Engineer: What surface does this minibinder cover on its target, a bacterial 3-hydroxyisobutyrate dehydrogenase?

Analyst: It covers the helix and loop near the N-terminus, along with a neighbouring patch of strands, loops and helices. All structures and outcomes here come from computation, not from experiment.

Engineer: The target sequence is: MGTLKKYTARISYRGLNMTQCIGFIGIGIMGQAMAANILKAGHPLTVYNRSSEKTETLCEAGALFACKPSLVADASDIIILMLTGQEAVDEVLYGDEGLLAGECEGKVLINMSTVPAHCSREWAEKLAEHGLTLIDAPVSGSKAPAELGTLVILAGGPEEVVRNQEPLLLSMGKKVIYCGPVGSGSSMKLAINLLLGIMMEGMAEALHLAESSGLATETLIDAVASGPLACTLFQLKEEMFKTGSYPAQFPFKHMAKDMQFVVAAAEKNGALLPLGSELAKLFSPAADASLMDQDFAAVKTLLEKNRDS

The starting binder is: MEMSEEKFEEFLELFAKDVESNDDFEPSEEMKEFLKSISPKEKRFLHAVLYQQLGDLPPEDLQKIQEALFRYR

The two are predicted to dock like this:
């Protein structure tokens, strides 16, 4: 504090009405990159994570540390969640020192976690009782787009409230797609993650078939990349398939959880998902618990390993 | 909704006085009473101003100041 005296003269009355105070809860793989982009955009940022050591880099870059979610609520006009499912969100909202124990009136909560749509609708109703408006805004993209600020954000909620938050959301993404009322972002995310899982399994099976036929892994990758099946998803996974090393950019356990949400949503809605149902069996801890902390591309190793068992 | 200029100047006077009184950031009783008297929205205004204008402070110093804004209700 010995230098604080020289800073006193710098403090002046200036309107910061244009700059909202942002709270960010959930500093995992995605949350770290997303929160860093909010700081880079010049927003005052307060961060909370269950494992507080994960906030250290953000705090060194100027974020305020909060030791509990209620303090995030107190310090923030807008609160962002990036958590791993319903139980984590419930704990952050309703825990003894959760968000609802803090100042909530007139604020916006943006849940960027992947959850079932009915959870988003139920939370929106309960949060409205405390003056919080919910936006469900899960993202399309993994670690690299999060770091680059190029996520595609799939937003559900009151349209004007979503539109008012677009400048903030675009600090983390390249596009905000308005999907409809609250719950619509969550529904859209599950549909996109079904496609994501099908494409990854399809690539894994193509590689497996090629290799079992005596073809080189790299040759299939080149053939896919040179033709009409080329896509950013496959490009991002090429090195993993070539080396057989799957450091998590999107963990297997998260795809496993999302596939359970997909199947449950399909059952509730009467939607027939033959491939989705089979994918839920493959992306499962029951299939191979050792994959859970690897990238979901590691599903390829499941095809090889479990065949011999 | 934001803090009036009069309240902001009162904060600044108390802040400067506390800084001159000791090298360690611990709010005086006068500052504590001021912080209890202002609204949550006024506290967030101060948070944003200090973040913008003192954001190059050592992180531990910035953390202490910002925590104090919300400690006294």
């Amino acid at each position: 504090m010995g230098t604080l005296k020289k800073y006193t003269a710098r403090i002046s009355y200036r309107g910061l009405n244009m700059t909202q105070c942002i709270g960010f809860i959930g500093i995992g793989i995605m949350g770290q990159a997303m929160a860093a982009n909010i700081l880079k955009a010049g927003h005052p940022l307060t961060v909370y994570n269950r494992s507080s050591e994960k906030t250290e880099t953000l705090c060194e870059a100027g974020a305020l540390f909060a030791c509990k979610p209620s303090l995030v609520a107190d310090a923030s006009d807008i609160i962002i969640l990036m958590l791993t499912g319903q139980e984590a969100v419930d704990e952050v909202l309703y825990g003894d020192e959760g968000l609802l124990a803090g100042e909530c009136e007139g604020k916006v909560l943006i849940n960027m976690s992947t959850v079932p749509a009915h959870c988003s609708r139920e939370w929106a109703e309960k949060l409205a009782e405390h003056g919080l408006t919910l936006i469900d805004a899960p993202v399309s993209g993994s670690k690299a787009p999060a770091e680059l600020g190029t996520l595609v954000i799939l937003a559900g909620g009151p349209e004007e409230v979503v539109r008012n938050q677009e400048p903030l959301l675009l600090s983390m993404g390249k596009k905000v797609i308005y999907c409809g009322p609250v719950g619509s972002g969550s529904s859209m995310k599950l549909a996109i993650n079904l496609l994501l899982g099908i494409m990854m399994e399809g690539m894994a099976e193509a590689l497996h078939l090629a290799e079992s036929s005596g073809l080189a892994t790299e040759t299939l990758i080149d053939a896919v990349a040179s033709g009409p099946l080329a896509c950013t998803l496959f490009q991002l996974k090429e090195e993993m398939f070539k080396t057989g090393s799957y450091p998590a950019q999107f963990p297997f356990k998260h795809m496993a959880k999302d596939m359970q949400f997909v199947v449950a949503a399909a059952e509730k809605n009467g939607a027939l998902l033959p491939l989705g149902s089979e994918l839920a069996k493959l992306f499962s801890p029951a299939a191979d618990a050792s994959l859970m902390d690897q990238d979901f591309a590691a599903v390829k190793t499941l095809l090889e390993k479990n065949r011999d068992s | 909704m934001e803090m009036s200029e009069e309240k902001f100047e009162e904060f600044l006077e108390l802040f400067a006085k506390d800084v001159e009184s000791n090298d360690d950031f611990e709010p005086s009783e006068e500052m504590k009473e001021f912080l209890k008297s202002i609204s949550p929205k006024e506290k967030r205004f101060l948070h944003a101003v200090l973040y913008q204008q003192l954001g190059d402070l050592p992180p531990e110093d910035l953390q202490k100041i910002q925590e104090a804004l919300f400690r006294y209700r």

Each step mutates the best design so far, which we call the template. The binder's Met3, in its opening loop, makes a backbone hydrogen bond to target Tyr13. Can the p.Met3Trp variant out-bind the template?

Analyst: No, it is predicted to fall far short. No reliable pose emerges. A backbone bond needs no particular side chain, so the old contact doesn't explain the loss, though the bulky indole may be hard to accommodate.

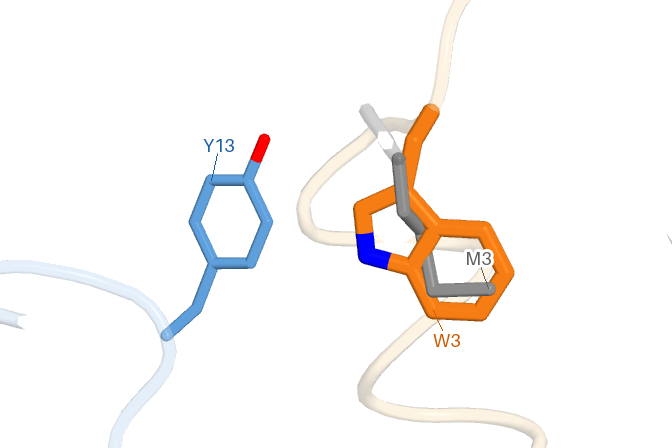
Close-up of p.Met3Trp near target Tyr13, with the old side chain gray, the new one orange and target residues blue. Here and below, any dashes link polar atoms that lie close in one sampled model; the text follows the consensus of the predictions, so the two can differ.

Engineer: Binder His47, in helix 3, rests against target Cys21, Pro44 and Leu64. Is there any binding benefit from p.His47Glu?

Analyst: None. It's a large predicted liability, and the binder's placement becomes uncertain. Those neighbours are mostly nonpolar, so trading a ring for a carboxylate probably loses packing and buries an unpartnered charge.

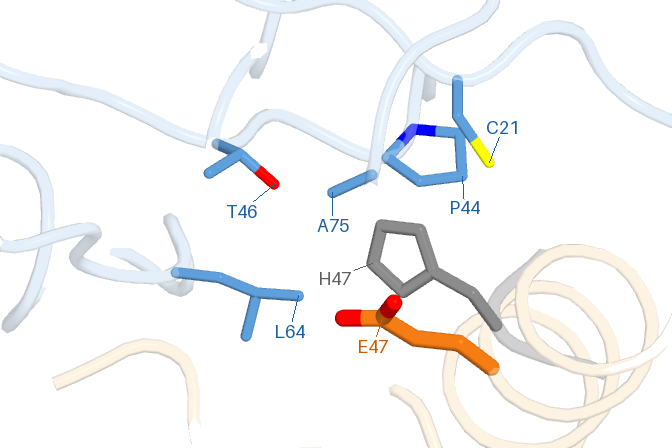
Close-up of p.His47Glu with target Cys21, Pro44, Thr46, Leu64 and Ala75.

Engineer: In helix 4, binder Phe70 lies against target Asp74 and Ala75. Does p.Phe70Met leave binding intact?

Analyst: No, it severely impairs predicted binding, with no trustworthy pose. Methionine is hydrophobic too, but its flexible chain may be a poor substitute for a broad, rigid ring.

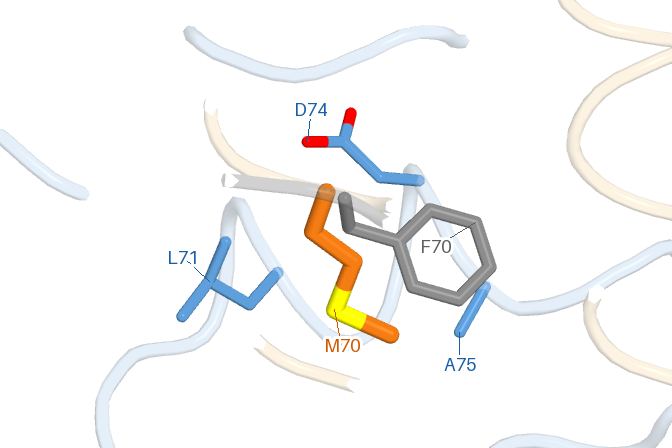
Close-up of p.Phe70Met with target Leu71, Asp74 and Ala75.

Engineer: Binder Ala48, in helix 3, only grazes target Cys21 and Pro44. Does p.Ala48Phe hurt binding?

Analyst: Yes, it plainly hurts predicted binding, and the complex can't be placed with confidence. A light contact need not mean spare room, and the ring likely crowds the helix against the target.

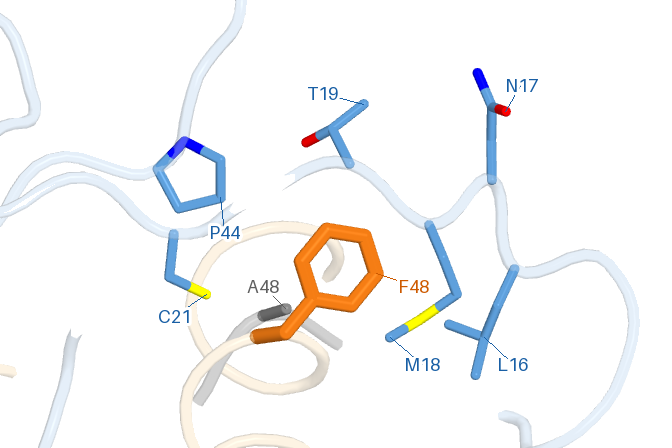
Close-up of p.Ala48Phe with target Leu16, Asn17, Met18, Thr19, Cys21 and Pro44.

Engineer: Binder Leu12, in helix 1, packs against target Ile11. Can the p.Leu12Phe variant beat the template?

Analyst: No, the prediction is a tie, so leucine stays. Phenylalanine still meets Ile11, and binder Met1 picks up target Met18. However, binder Phe15, Val19 and Phe45 lose contact with target Ile11, Lys5 and Tyr13, respectively. The extra bulk seems to rearrange the packing without improving it.

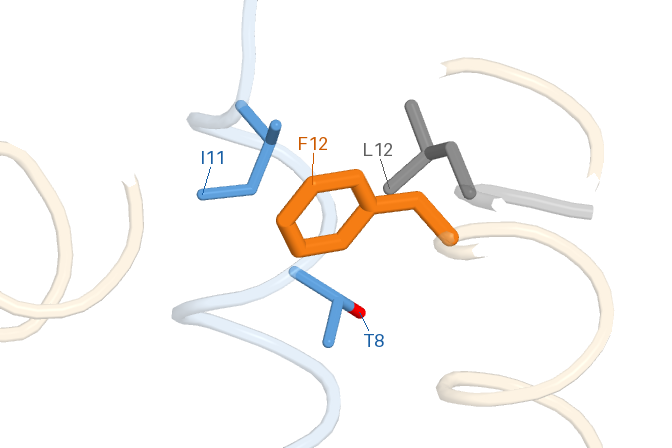
Close-up of p.Leu12Phe with target Thr8 and Ile11.

Engineer: Back to binder Phe70, which sits on target Asp74 and Ala75. Any benefit from p.Phe70Leu?

Analyst: None. The modelled penalty is large, and no dependable pose is found. With both leucine and methionine falling short, hydrophobicity alone appears insufficient. This spot probably needs the ring's size and flat shape.

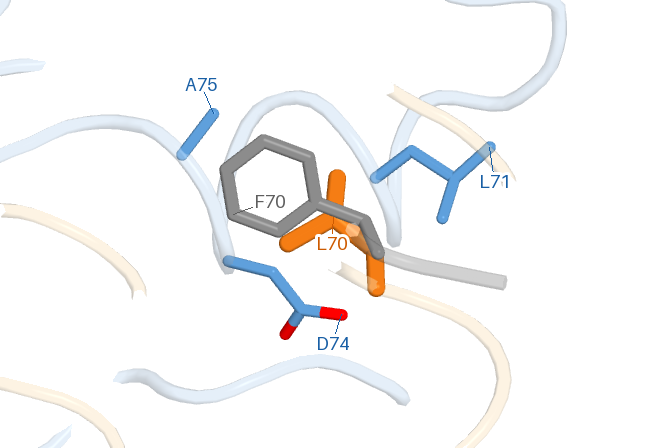
Close-up of p.Phe70Leu with target Leu71, Asp74 and Ala75.

Engineer: Binder Ile65, in helix 4, touches target Met1 and Leu4. Does p.Ile65Arg leave binding intact?

Analyst: No, predicted binding is badly impaired, and the docking is unresolved. A long, charged side chain is presumably a poor match for these greasy residues at the target's N-terminus.

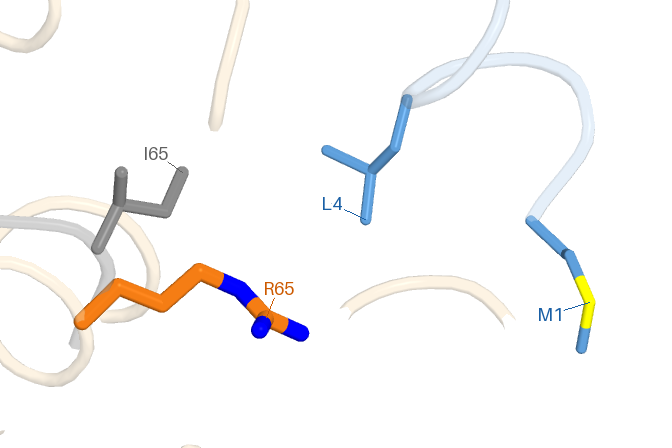
Close-up of p.Ile65Arg with target Met1 and Leu4.

Engineer: Binder His47 still sits against target Cys21, Pro44 and Leu64. Does p.His47Tyr hurt binding?

Analyst: No, it is predicted to help, and this variant becomes the template. Tyrosine keeps that packing and adds hydrogen bonds to target Thr46 and the backbone of Leu45. Binder Phe70 also gains contact with target Leu71. Unlike glutamate, tyrosine offers a neutral ring to the nonpolar patch, and its hydroxyl probably reaches polar groups that histidine cannot.

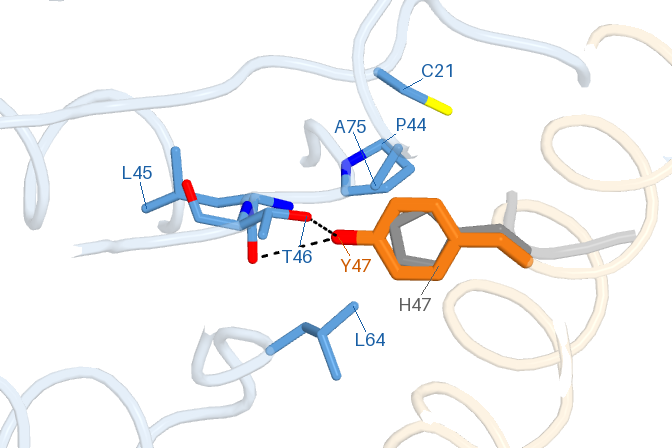
Close-up of p.His47Tyr with target Cys21, Pro44, Leu45, Thr46, Leu64 and Ala75.

Engineer: Binder Glu5, in helix 1, leans on target Tyr13. Can the p.Glu5Arg variant out-bind the template?

Analyst: No, it ties in the predictions, and glutamate stays. Arginine also leans on Tyr13, while binder Gln63 loses contact with target Leu64. Since reversing the charge matters little, the contact may depend on the carbon stretch that both side chains share.

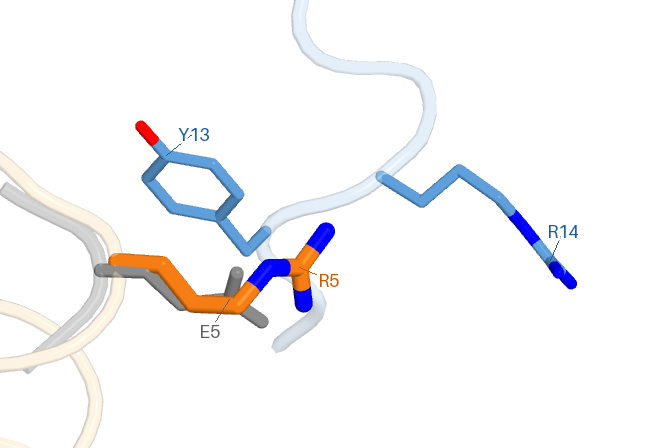
Close-up of p.Glu5Arg with target Tyr13 and Arg14.

Engineer: Binder Arg44, in helix 3, forms a salt bridge with target Asp77, hydrogen-bonds to the Asp74 backbone and packs against Ala75 and Ser76. It also lies near the target's positively charged Lys107. Any benefit from p.Arg44Pro?

Analyst: None. It's a major computed liability, leaving no convincing pose. Proline would relieve the repulsion, but it cannot make arginine's polar contacts and may distort the helix. Either cost could account for the loss.

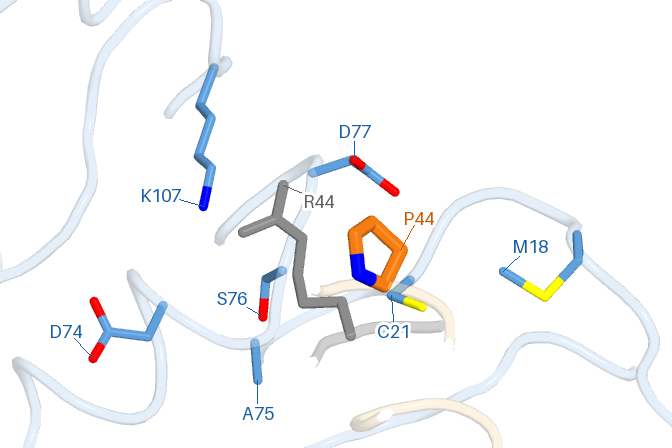
Close-up of p.Arg44Pro with target Asp74, Ala75, Ser76, Asp77 and Lys107.

Engineer: In the template, binder Leu12 contacts target Ile11, and binder Ile65 contacts target Leu4. Does p.Leu12Lys/p.Ile65Val leave binding intact?

Analyst: Yes, and it improves predicted binding, so both mutations enter the template. Lys12 hydrogen-bonds to the backbone of target Ile11, while Val65 has no consistent target contact. Binder Glu5 gains a backbone hydrogen bond to target Tyr13, though binder Phe45 and Gln63 lose touch with target Met18 and Leu64. Lysine may supply a useful polar link while valine stays small and nonpolar, but neither mutation can be credited alone.

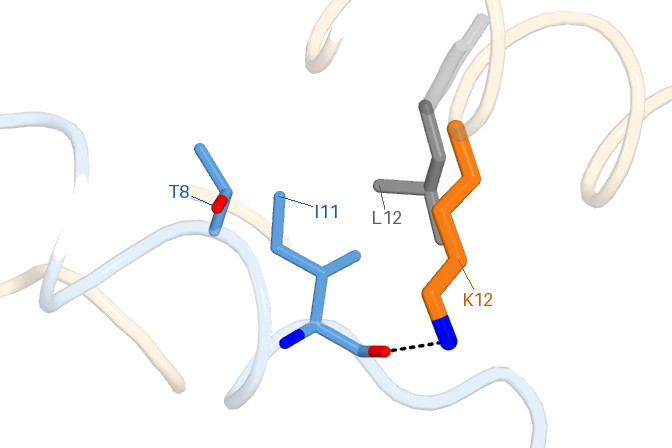
Close-up of p.Leu12Lys with target Thr8 and Ile11.

Engineer: Binder Tyr51, in helix 3, packs against target Leu39, His43 and Pro44, and hydrogen-bonds to the His43 backbone. Does p.Tyr51Phe hurt binding?

Analyst: No, it helps in the model, and it is carried forward. Phenylalanine gives up the hydrogen bond but keeps the packing and adds target Gly42. Binder Tyr47 gains contact with target Ala75 and a bond to the Thr46 backbone. Target Leu16 switches from binder Gln52 to Gln53, and binder Phe25 loosens from target Leu4. Without the hydroxyl, the ring may settle more snugly and avoid the cost of stripping water from a polar group.

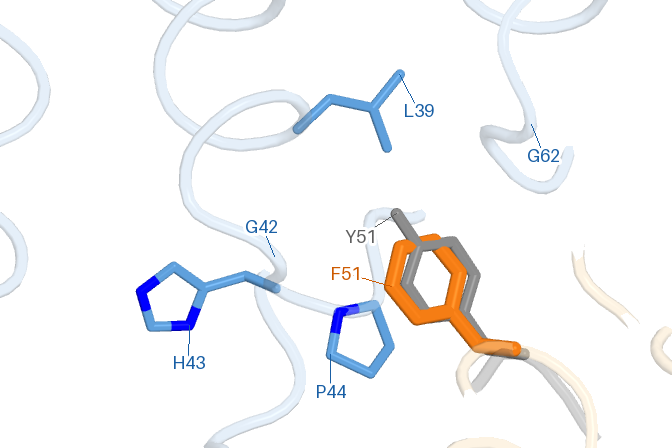
Close-up of p.Tyr51Phe with target Leu39, Gly42, His43, Pro44 and Gly62.

Engineer: Binder Asp61, in helix 4, has no lasting target contact in this template. Can the p.Asp61Glu variant bind more tightly?

Analyst: No, it is predicted to fall short, and aspartate stays. Glutamate merely brushes target Leu4. The contacts don't explain why such a conservative mutation plainly does worse.

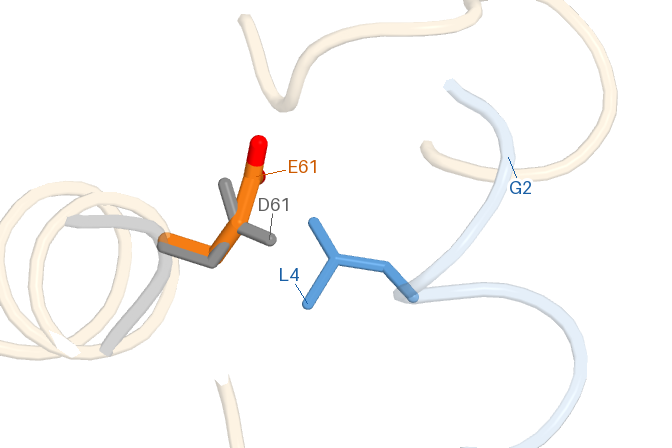
Close-up of p.Asp61Glu with target Gly2 and Leu4.

Engineer: Binder Phe25, in a loop, now only skims target Leu4, and binder Pro59, in helix 4, rests on target Glu60. Any benefit from p.Phe25Glu/p.Pro59Asn?

Analyst: None. The pair is a predicted liability and is dropped. Glu25 scarcely reaches target Met1. Asn59 hydrogen-bonds to the backbone of target Cys59 and Glu60, and binder Gln63 to that of target Cys59 and Ala63. However, binder Asp23 loses target Met1, and binder Tyr47 loses target Ala75 and its bond to the Thr46 backbone. The new bonds may not repay those losses, and the two mutations' effects can't be separated.

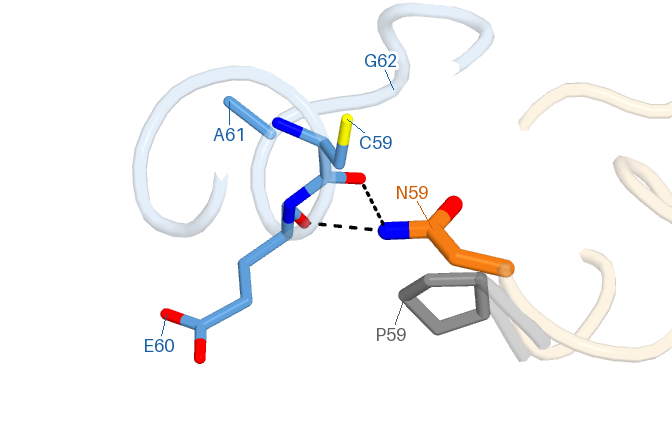
Close-up of p.Pro59Asn with target Cys59, Glu60, Ala61 and Gly62.

Engineer: Binder Asp23, in a loop, touches target Met1. Binder Gln63, in helix 4, packs against target Phe65 and hydrogen-bonds to its backbone. Does p.Asp23Asn/p.Gln63Ile leave binding intact?

Analyst: No, predicted binding drops sharply, so the template stands. Asn23 only flirts with the target's N-terminal residues, and Ile63 packs against target Leu64 instead of Phe65. Binder Tyr47 again loses target Ala75 and the Thr46 backbone bond, and binder Gln53 loses target Leu16. Isoleucine's inability to replace glutamine's hydrogen bond is a plausible cause, but neither mutation is tested alone.

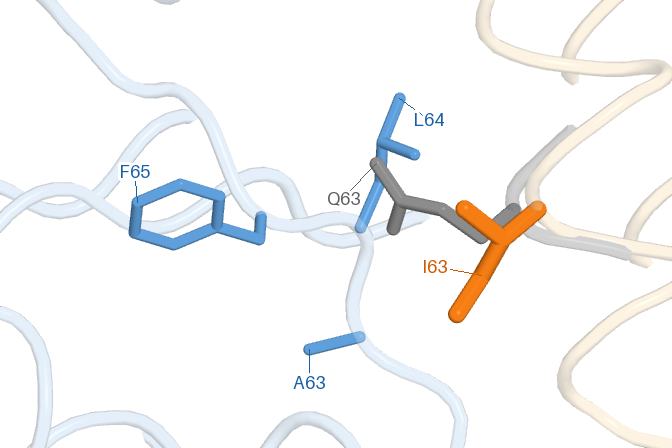
Close-up of p.Gln63Ile with target Ala63, Leu64 and Phe65.

Engineer: Which design comes out best overall?

Analyst: The one carrying p.Leu12Lys/p.His47Tyr/p.Tyr51Phe/p.Ile65Val. It is predicted to bind far better than the start, with a confidently modelled interface. Its sequence is: MEMSEEKFEEFKELFAKDVESNDDFEPSEEMKEFLKSISPKEKRFLYAVLFQQLGDLPPEDLQKVQEALFRYR

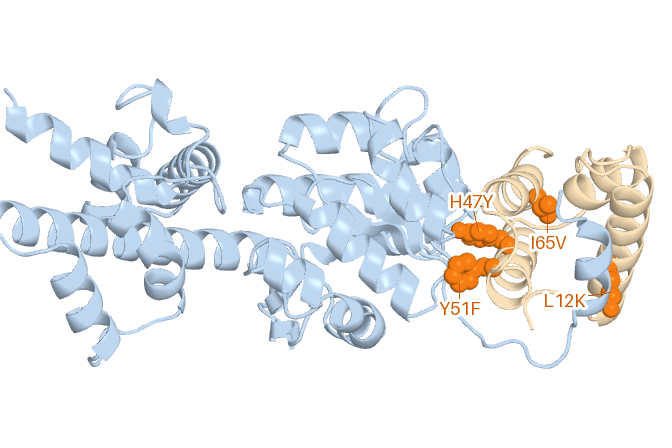
The whole final complex, with the target pale blue, the binder pale orange and the side chains that differ from the start as orange spheres.

Engineer: So what does this target want from a binder?

Analyst: The predictions favor aromatic rings at three binder positions. Tyr47 covers target Cys21, Pro44 and Leu64 while hydrogen-bonding to Leu45 and Thr46. Phe51 suits target Leu39 and the Gly42 to Pro44 loop better without a hydroxyl. Phe70 lies across target Leu71, Asp74 and Ala75.

They also favor keeping binder Arg44 opposite target Asp77, a small residue at binder position 48, and Met3 and Asp61 as they are. Binder Lys12 with Val65 is favored as a pair, and Gln63 is probably worth keeping for its bond to the target Phe65 backbone. Binder Phe8, Phe15, Val19, Leu54 and Leu57 pack along the target from Leu4 to Tyr13, though no step tests them.

On the binder, the predictions argue against charge at 47 or 65, extra bulk at 3 or 48, proline at 44 and aliphatic substitutes at 70. A new hydrogen bond seems most useful when the surrounding packing survives.